Researcher: The target is a class I SAM-dependent methyltransferase from Arcobacteraceae: MGLDLYARIEPYLDFEEEIYSLHKEFLKFIMVNDLDNIIDIGCGQGYFLNNLEINKKKAFGIDLSVEQIKICEEKGLNAKAIALEDVKEKFDCATAIFDVLNYISKIELEKFILQVNKVLNPNAYFIFDVNTYFGFDEVAQGTINIDIEDKFIAIDAFFENDKLQTNITLFEKEKSGKYRKEQDKIVQEYHKKEYLEKILKKSGFEIVEIKEFFLHTDESADKLIFICKKYL

The starting minibinder is: GKKKRVTYTKPPEDGYATVTIDRDDDEGTLDVTVEYTNIPAARAALRILRRLIRRVRRRADGDEELFRKLMREYLALLKFLLENDDDN

Modelled complex:
């Protein structure tokens, strides 16, 4: 999976304010509802975990990337490089921020949601965002080329058959003056709102709210935020 | 001296549209260039510009020069489309 390469080039995309705006929506819900004991699923290098710590919330992060978790540990954040199915503790809130569920195939999605339910206490919340069809088809498709000193970055994304394939190429200048080429591919799957609603309810969740969110565009919502509550 | 060129490309059905932001700190220059091959591509370029303007306006520190240049290109392209788009 190409998430480690994406994380390395992400700073050059200038999306810091968009990322913060999405994290703020999750943080706002947590603070307004006085939620605590939080698991952040797909925590990356811990930007959201750090926001939770600053706001005096007990938080634990997981991510499959050993590199990202090492960064979390260097920051003193509570995170582990383990799969959700290996988590033993129970929590009062689970977050999955920035398309975590879109990296999960439709076939595996219900299993993932059941695993989230398993790590939650009764009446706990599960809060996550997904891309809308508009977000994949209109906003995410296309090419971005970034030419800066010592680096050339190409991101090429196309959306077909409910899947967005994003090809990432990085050329990085070495001390020798030659460029090293790195490439990877990210695949994300669009999940219909109605399908998500069905499998969430089947998996022991009440859907409290589904919010439209405008991450990159004000034309049409490019994200949905689901606020779910465990009743089983 | 730092140089940064970012190019956004969308391929409409029978063409392409690009928006390029080219900043050169050593020369003190900032250029926004819009290219398109046909009317559908011009509409794609307009959407790129709109999204870039939104992003720049959300920045805490702002970038007034970039905003003004993106807005100039956006308004010019919008005028062109209003005068030349027969797909209504």
């Amino acid at each position: 999976m190409g998430l480690d390469l994406y994380a390395r080039i992400e700073p050059y995309l200038d999306f810091e304010e968009e990322i913060y705006s999405l994290h703020k929506e999750f943080l706002k819900f947590i603070m307004v509802n006085d939620l605590d004991n939080i698991i952040d699923i797909g925590c990356g290098q811990g930007y959201f975990l750090n926001n939770l710590e600053i706001n005096k919330k007990k938080a634990f992060g997981i991510d499959l990337s050993v590199e990202q978790i090492k960064i979390c540990e260097e920051k003193g954040l509570n995170a582990k490089a383990i799969a959700l199915e290996d988590v033993k503790e129970k929590f009062d809130c689970a977050t999955a921020i920035f398309d975590v569920l879109n990296y999960i195939s439709k076939i595996e999605l219900e299993k993932f949601i059941l695993q989230v339910n398993k790590v939650l206490n009764p009446n706990a919340y599960f809060i996550f965002d997904v891309n809308t069809y508009f977000g994949f088809d209109e906003v995410a498709q296309g090419t971005i080329n970034i030419d800066i000193e010592d680096k050339f970055i190409a991101i090429d994304a196309f959306f077909e058959n409910d899947k967005l394939q994003t090809n990432i190429t990085l050329f990085e200048k070495e001390k020798s003056g030659k460029y090293r080429k790195e490439q990877d591919k990210i695949v994300q799957e669009y999940h219909k709102k109605e399908y998500l609603e069905k499998i969430l309810k089947k998996s022991g969740f009440e859907i409290v709210e589904i919010k439209e969110f405008f991450l990159h565009t004000d034309e049409s919502a490019d994200k949905l935020i689901f606020i779910c509550k465990k009743y089983l | 001296g730092k140089k940064k060129r970012v190019t956004y490309t969308k391929p409409p059905e029978d063409g392409y549209a690009t928006v390029t932001i080219d900043r050169d700190d050593d020369e003190g220059t900032l250029d926004v260039t819009v290219e398109y091959t046909n009317i559908p591509a011009a509409r794609a370029a307009l959407r790129i510009l709109r999204r870039l303007i939104r992003r720049v306006r959300r920045r805490a520190d702002g970038d007034e020069e970039l905003f003004r240049k993106l807005m100039r290109e956006y308004l010019a392209l919008l005028k062109f489309l209003l005068e030349n788009d027969d797909d209504n």

How does it sit?

Modeller: Every structure and binding effect here is computed, judged from a predicted interface rather than measured. The binder's first strand pairs with target residues 143 to 147, while arginines on its first helix meet acidic surroundings and the target's 214 to 219 loop. Mutations are always in the binder, and the partners they touch are the target's. The parent is the best design so far.

Researcher: Arg5 pairs with Asp147's backbone, and Lys10 hydrogen-bonds to those of Glu138 and Gln141. What are asparagine in place of Arg5 and glutamate in place of Lys10 likely to do to binding?

Modeller: Likely diminish it. Asn5 keeps the pairing, but Glu10 loses lysine's bonds, presumably because a carboxylate cannot donate to backbone carbonyls.

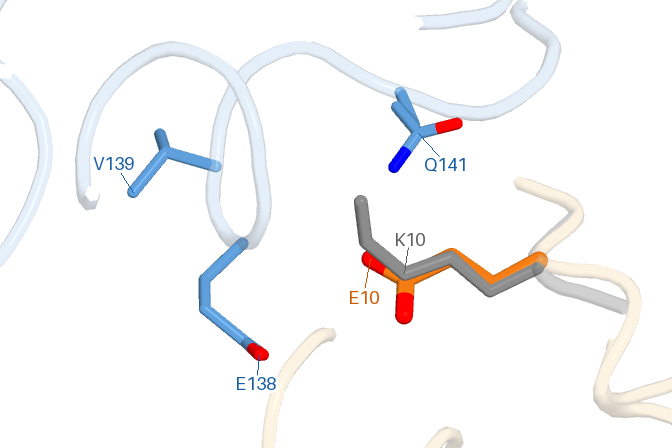
Glutamate (orange) in place of Lys10 (gray), with target Glu138, Val139 and Gln141 (blue). Throughout, dashed lines are the polar contacts of just the one model drawn; a bond that most other predictions lack is treated as absent in the text.

Researcher: Arg47 forms salt bridges with Glu138 and Glu219; Arg54 bonds to Phe214's backbone and lies against Thr217 and Asp218. Describe binding with leucine in place of each.

Modeller: It is predicted to be weaker than the parent's. Leu54 retains the packing, but leucine makes neither salt bridges nor side-chain hydrogen bonds, which may account for the loss.

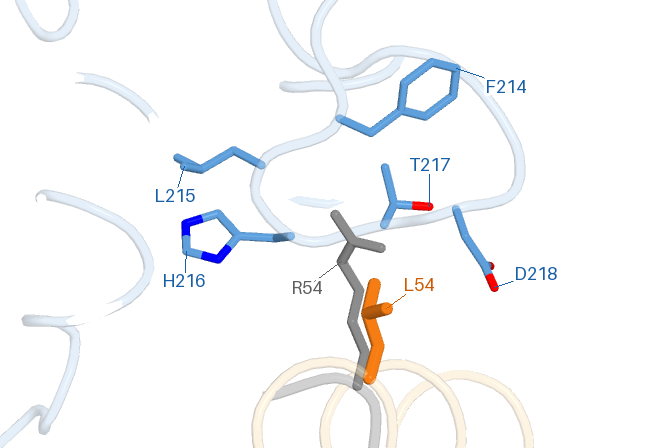
Leucine in place of Arg54, with target Phe214 through Asp218.

Researcher: Arg55 rests on Phe15. How do alanine in place of Arg55 and lysine in place of Arg54 change affinity?

Modeller: They are predicted to lower it sharply. Both new residues only graze the target, suggesting that charge at 54 cannot make up for lost packing.

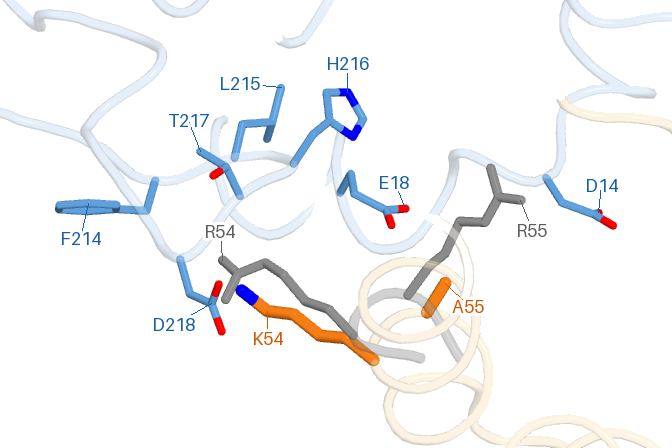
Lysine and alanine in place of Arg54 and Arg55, with target Glu18, Phe214 and Thr217.

Researcher: Arg58 touches Glu18 and bonds to Ser21 and Leu215's backbone. What should glycine in place of Arg58, with isoleucine in place of Arg5, do to binding?

Modeller: Likely diminish it greatly. No reliable placement emerges. Glycine removes an anchoring side chain and may loosen the helix, though either mutation could be responsible.

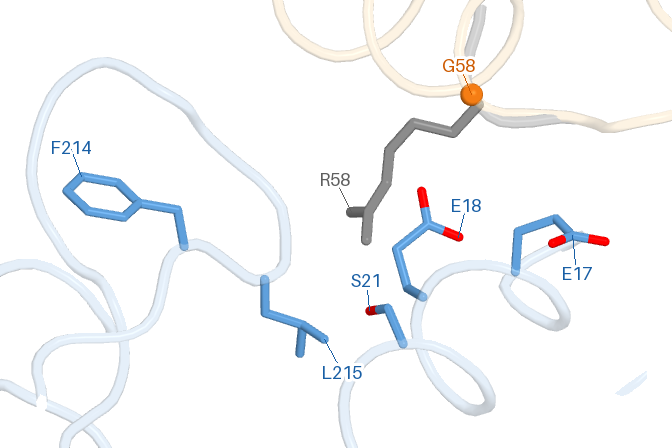
Glycine in place of Arg58, overlaid on the parent's pose, with target Glu18, Ser21 and Leu215.

Researcher: Arg68 and Asn84, on the binder's second helix, have no lasting partners. Describe binding with phenylalanine in place of Arg68 and histidine in place of Asn84.

Modeller: It is predicted to be about the same, so the parent stays. Neither replacement engages the target.

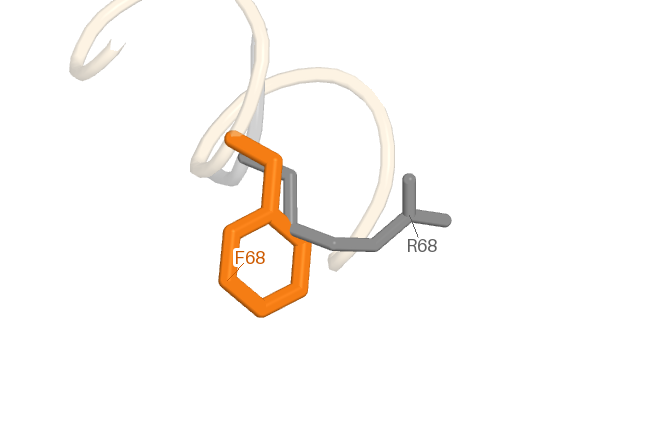
Phenylalanine in place of Arg68, with no target residue nearby.

Researcher: Binder Pro11 has no steady partner, and Ala60 brushes Glu17. How do glycine in place of Pro11, proline in place of Ala60 and lysine in place of Arg5 change affinity?

Modeller: They are predicted to raise it, and this variant becomes the parent. Lys5 keeps the pairing, Pro60 settles against Glu17, and binder Arg55 gains a salt bridge to Glu18. Those additions may help, but no single mutation can be credited.

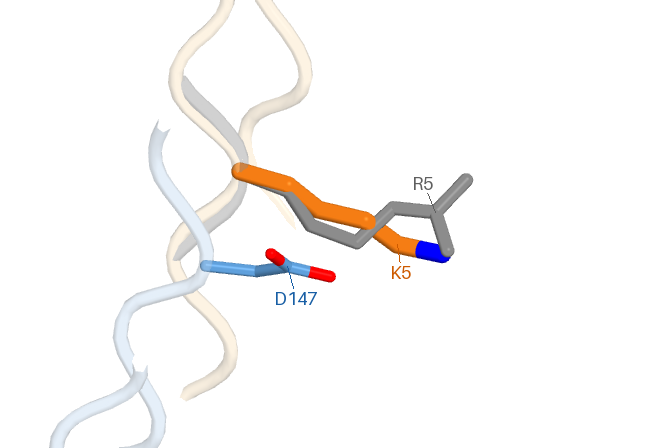
Lysine in place of Arg5, with target Asp147.

Researcher: Thr7 pairs with Asn145, Arg47 bridges to Glu138, and Arg54 meets Phe214 and Thr217. What are valine in place of Thr7, glycine in place of Arg47 and histidine in place of Arg54 likely to do?

Modeller: Likely nothing much, so the parent stays. Val7 preserves the backbone pairing and Gly47 gives up Glu138. His54 bonds to Leu215's backbone and lies against His216 and Thr217, possibly compensating.

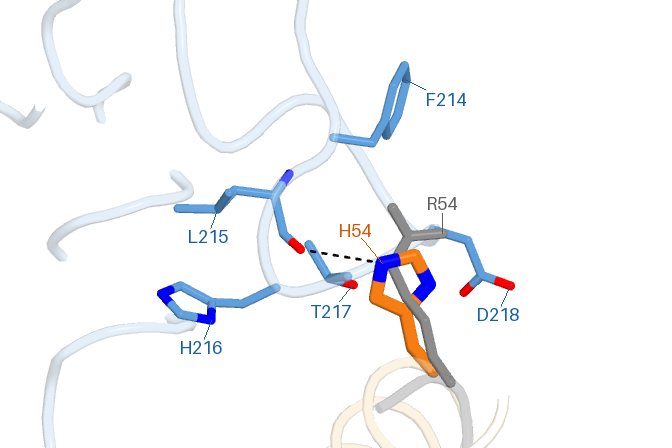
Histidine in place of Arg54, with target Phe214 through Asp218.

Researcher: Arg55 bridges to Glu18, and Arg59 to Asp14. Describe binding with glutamate in place of Arg55 and tryptophan in place of Arg59.

Modeller: It is modelled as weaker. Both still touch the target, but the salt bridges vanish, and Glu55 probably repels nearby Glu18.

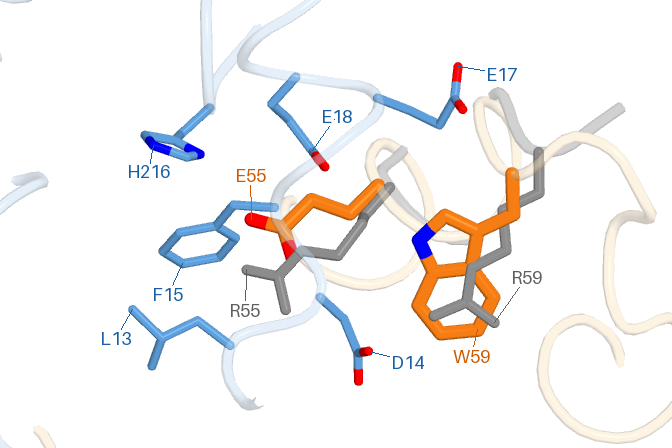
Glutamate and tryptophan in place of Arg55 and Arg59, with target Asp14, Phe15 and Glu18.

Researcher: Val6 leans on Ile146. How do phenylalanine in place of Val6, asparagine in place of Arg54 and leucine in place of Arg55 change affinity?

Modeller: Predicted affinity falls steeply, although Phe6 also reaches Ile144. Leu55 keeps its packing without the salt bridge, and Asn54 seems too small to cover the target loop.

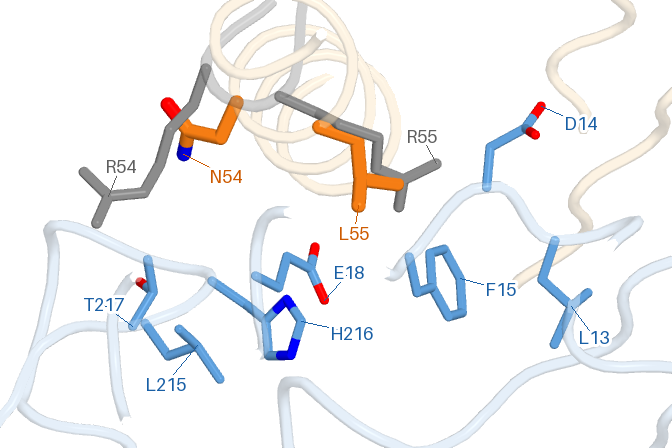
Asparagine and leucine in place of Arg54 and Arg55, with target Phe15, Glu18 and Thr217.

Researcher: Gly1 skims Glu149, and Lys5 pairs with Asp147. What should alanine in place of Gly1 and leucine in place of Lys5 do to binding?

Modeller: Likely diminish it greatly. Ala1 has no stable partner, and Leu5 loses the backbone bond. A positive charge near Asp147 may help hold the strand there.

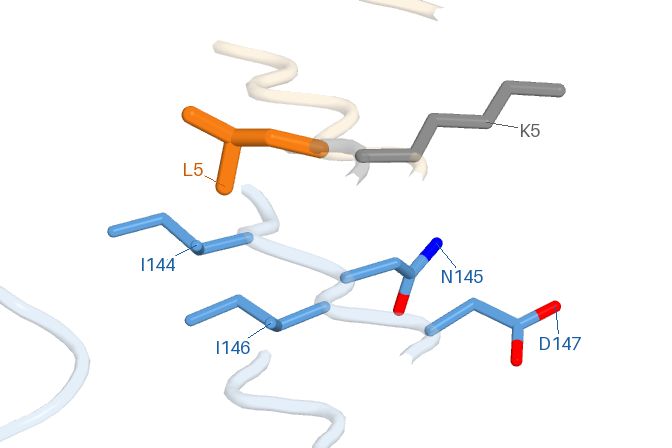
Leucine in place of Lys5, with target Ile144 through Asp147.

Researcher: Tyr8 covers Ile144, while Lys10 bonds to the backbones of Glu138, Val139 and Gln141. Describe binding with lysine in place of Tyr8, tyrosine in place of Lys10 and glutamate in place of Arg47.

Modeller: It is predicted to be far weaker, with no dependable pose. Lost hydrophobic packing and an acid facing Glu138 are plausible causes.

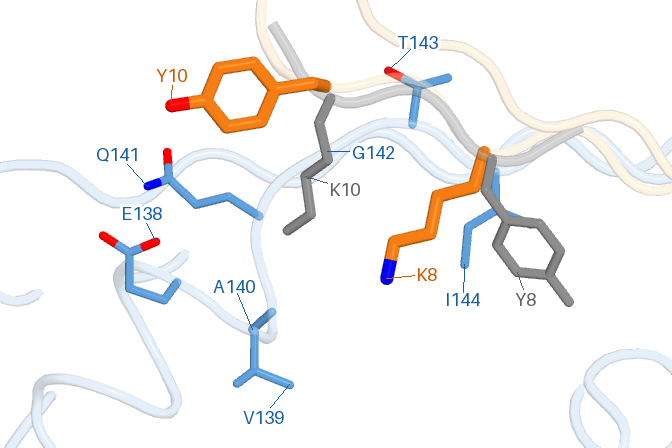
Lysine and tyrosine in place of Tyr8 and Lys10, with target Glu138 through Ile144.

Researcher: Arg51 lies against Val139 and Thr217. How do tyrosine in place of Arg51, phenylalanine in place of Lys5 and glycine in place of Arg59 change affinity?

Modeller: They are expected to lower it sharply, and the placement becomes uncertain. Removing three positive charges may suit this acidic surface poorly.

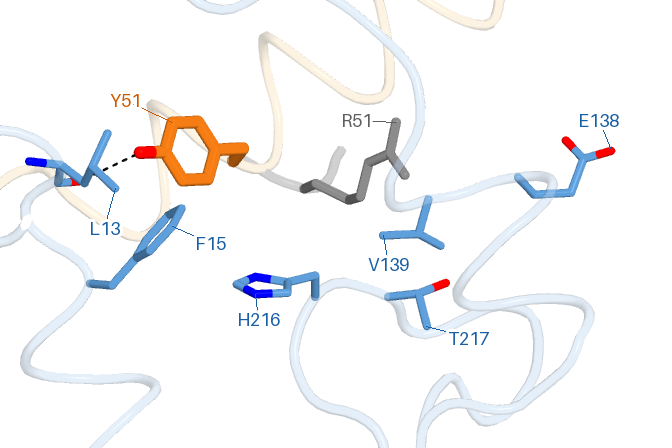
Tyrosine in place of Arg51, with target Val139, His216 and Thr217.

Researcher: Lys3 lightly touches Asp147 through Glu149. What are glutamine in place of both Lys3 and Tyr8, and histidine in place of Arg55, likely to do to binding?

Modeller: Likely diminish it greatly. Gln3 meets Ile148, Gln8 pairs with Thr143, and His55 bonds to Asp14 and Glu16. The binder shifts, its Lys4 taking over the Asp147 pairing, so tyrosine's packing may help keep the strand in register.

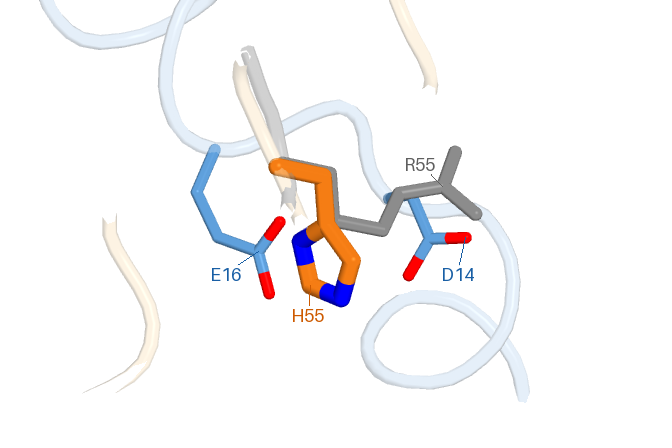
Histidine in place of Arg55, the parent overlaid on the new pose, with target Asp14 and Glu16.

Researcher: Describe binding with glutamine in place of Arg51, beside Val139, and phenylalanine in place of Arg55, beside Phe15 and Glu18.

Modeller: It is predicted to roughly match the parent, which stays. Gln51 makes only faint contact, but Phe55 spreads across Asp14, Phe15 and Glu18, and binder Arg58 picks up a salt bridge to Glu18, perhaps balancing the losses.

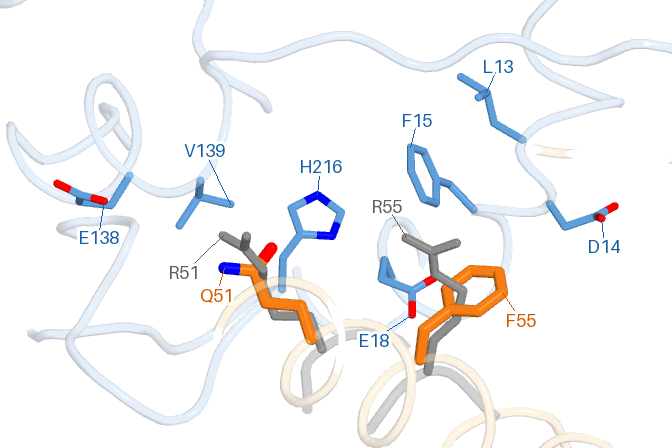
Glutamine and phenylalanine in place of Arg51 and Arg55, with target Phe15, Glu18 and Val139.

Researcher: Lys10 and Arg51 both contact Val139. How do arginine in place of Lys10 and tyrosine in place of Arg51 change affinity?

Modeller: They are predicted to lower it. Arg10 keeps the Val139 and Gln141 bonds but misses Glu138, while Tyr51 trades its partners for His216. Lysine may fit that backbone better.

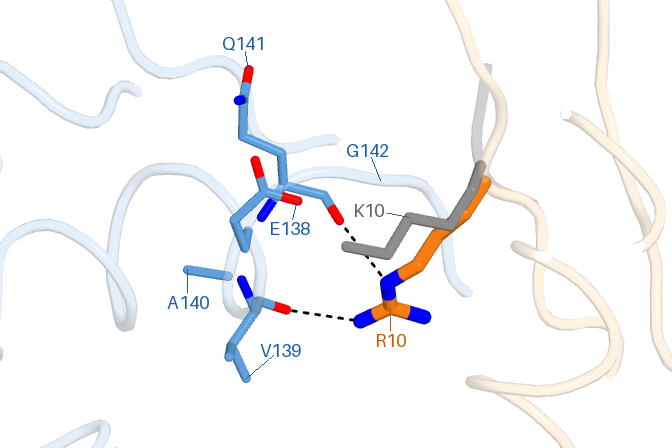
Arginine in place of Lys10, with target Glu138 through Gly142.

Researcher: What should valine in place of Tyr8, over Ile144, and tyrosine in place of Lys10, against Gln141, do to binding?

Modeller: Likely diminish it. Val8 scarcely reaches Ile144, and Tyr10 stays against Gln141 but bonds to Asp137's backbone instead. Poorer packing and the loss of lysine's bonds could both contribute.

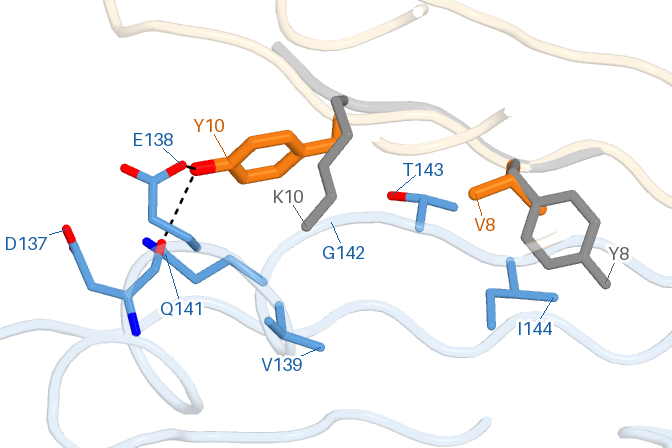
Valine and tyrosine in place of Tyr8 and Lys10, with target Asp137, Gln141 and Ile144.

Researcher: Describe binding with asparagine in place of Lys5, histidine in place of Val6 and methionine in place of Tyr8, which contact Asp147, Ile146 and Ile144 respectively.

Modeller: It is modelled as much weaker, without a trustworthy pose to explain why. Polar histidine may be a poor partner for isoleucine.

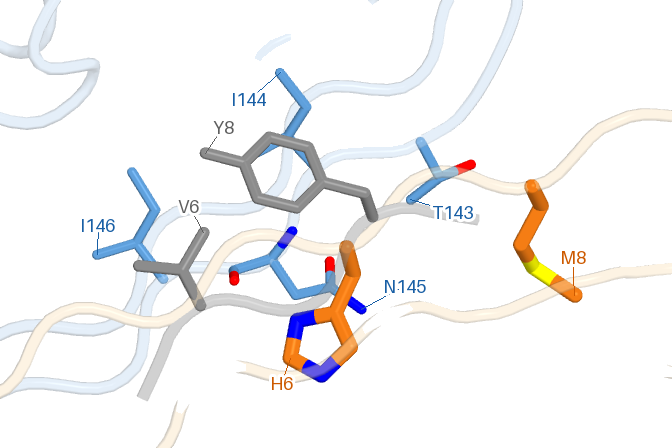
Histidine and methionine in place of Val6 and Tyr8, overlaid on the parent's pose, with target Ile144 and Ile146.

Researcher: Gly11 lacks a steady partner, while Arg54 meets Phe214 and Thr217. How do tyrosine in place of Gly11 and phenylalanine in place of Arg54 change affinity?

Modeller: They are predicted to raise it, and both are kept. Phe54 nestles against Phe214, His216, Thr217 and Asp218, while Tyr11 just brushes Thr143. Broader packing on the loop is a plausible reason, though neither mutation is isolated.

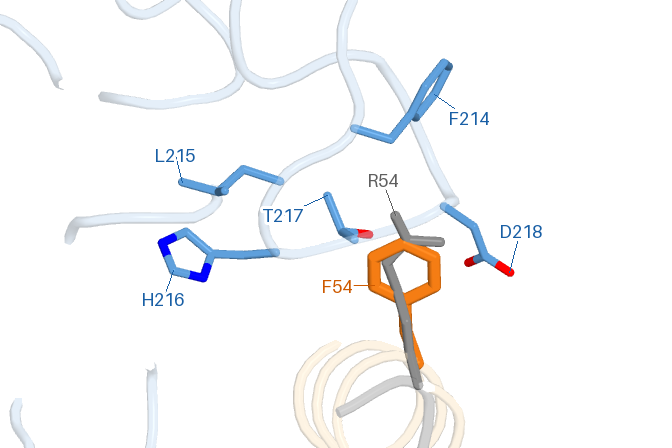
Phenylalanine in place of Arg54, with target Phe214 through Asp218.

Researcher: Which design comes out best?

Modeller: That variant, carrying Lys5, Tyr11, Phe54 and Pro60. Its interface is confidently modelled, and it is predicted to bind better than the start: GKKKKVTYTKYPEDGYATVTIDRDDDEGTLDVTVEYTNIPAARAALRILRRLIFRVRRRPDGDEELFRKLMREYLALLKFLLENDDDN

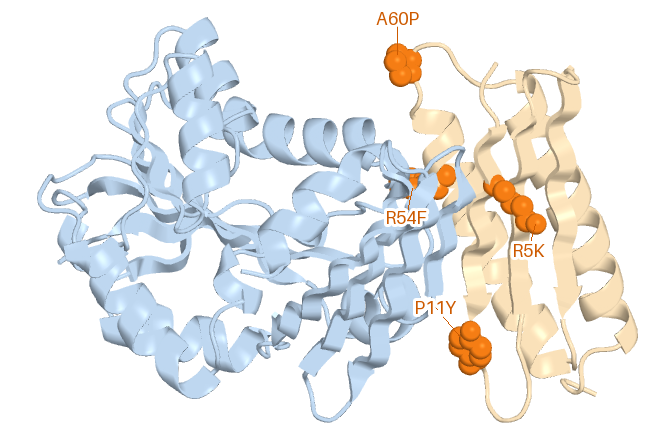
The final complex, with the target pale blue, the binder pale orange and the changed side chains as orange spheres.

Researcher: What does this target want from a binder?

Modeller: The predictions favor a strand paired with target Thr143 to Asp147, with a positive residue at binder position 5, Val6 and Tyr8 covering the target's isoleucines, and Lys10 donating to backbone carbonyls. On the helix, they favor a broad, flat side chain at 54, phenylalanine in the best design, surrounded by arginines facing the acidic surface, with Arg58 bonding to the target loop and Pro60 against target Glu17. Binder Arg47, Arg51 and Arg55 appear replaceable in some combinations.

They disfavor acids facing target acids, uncharged residues at 5, loss of the ring at 8, and glycine at 58. Because the mutations come in groups, each preference remains an inference.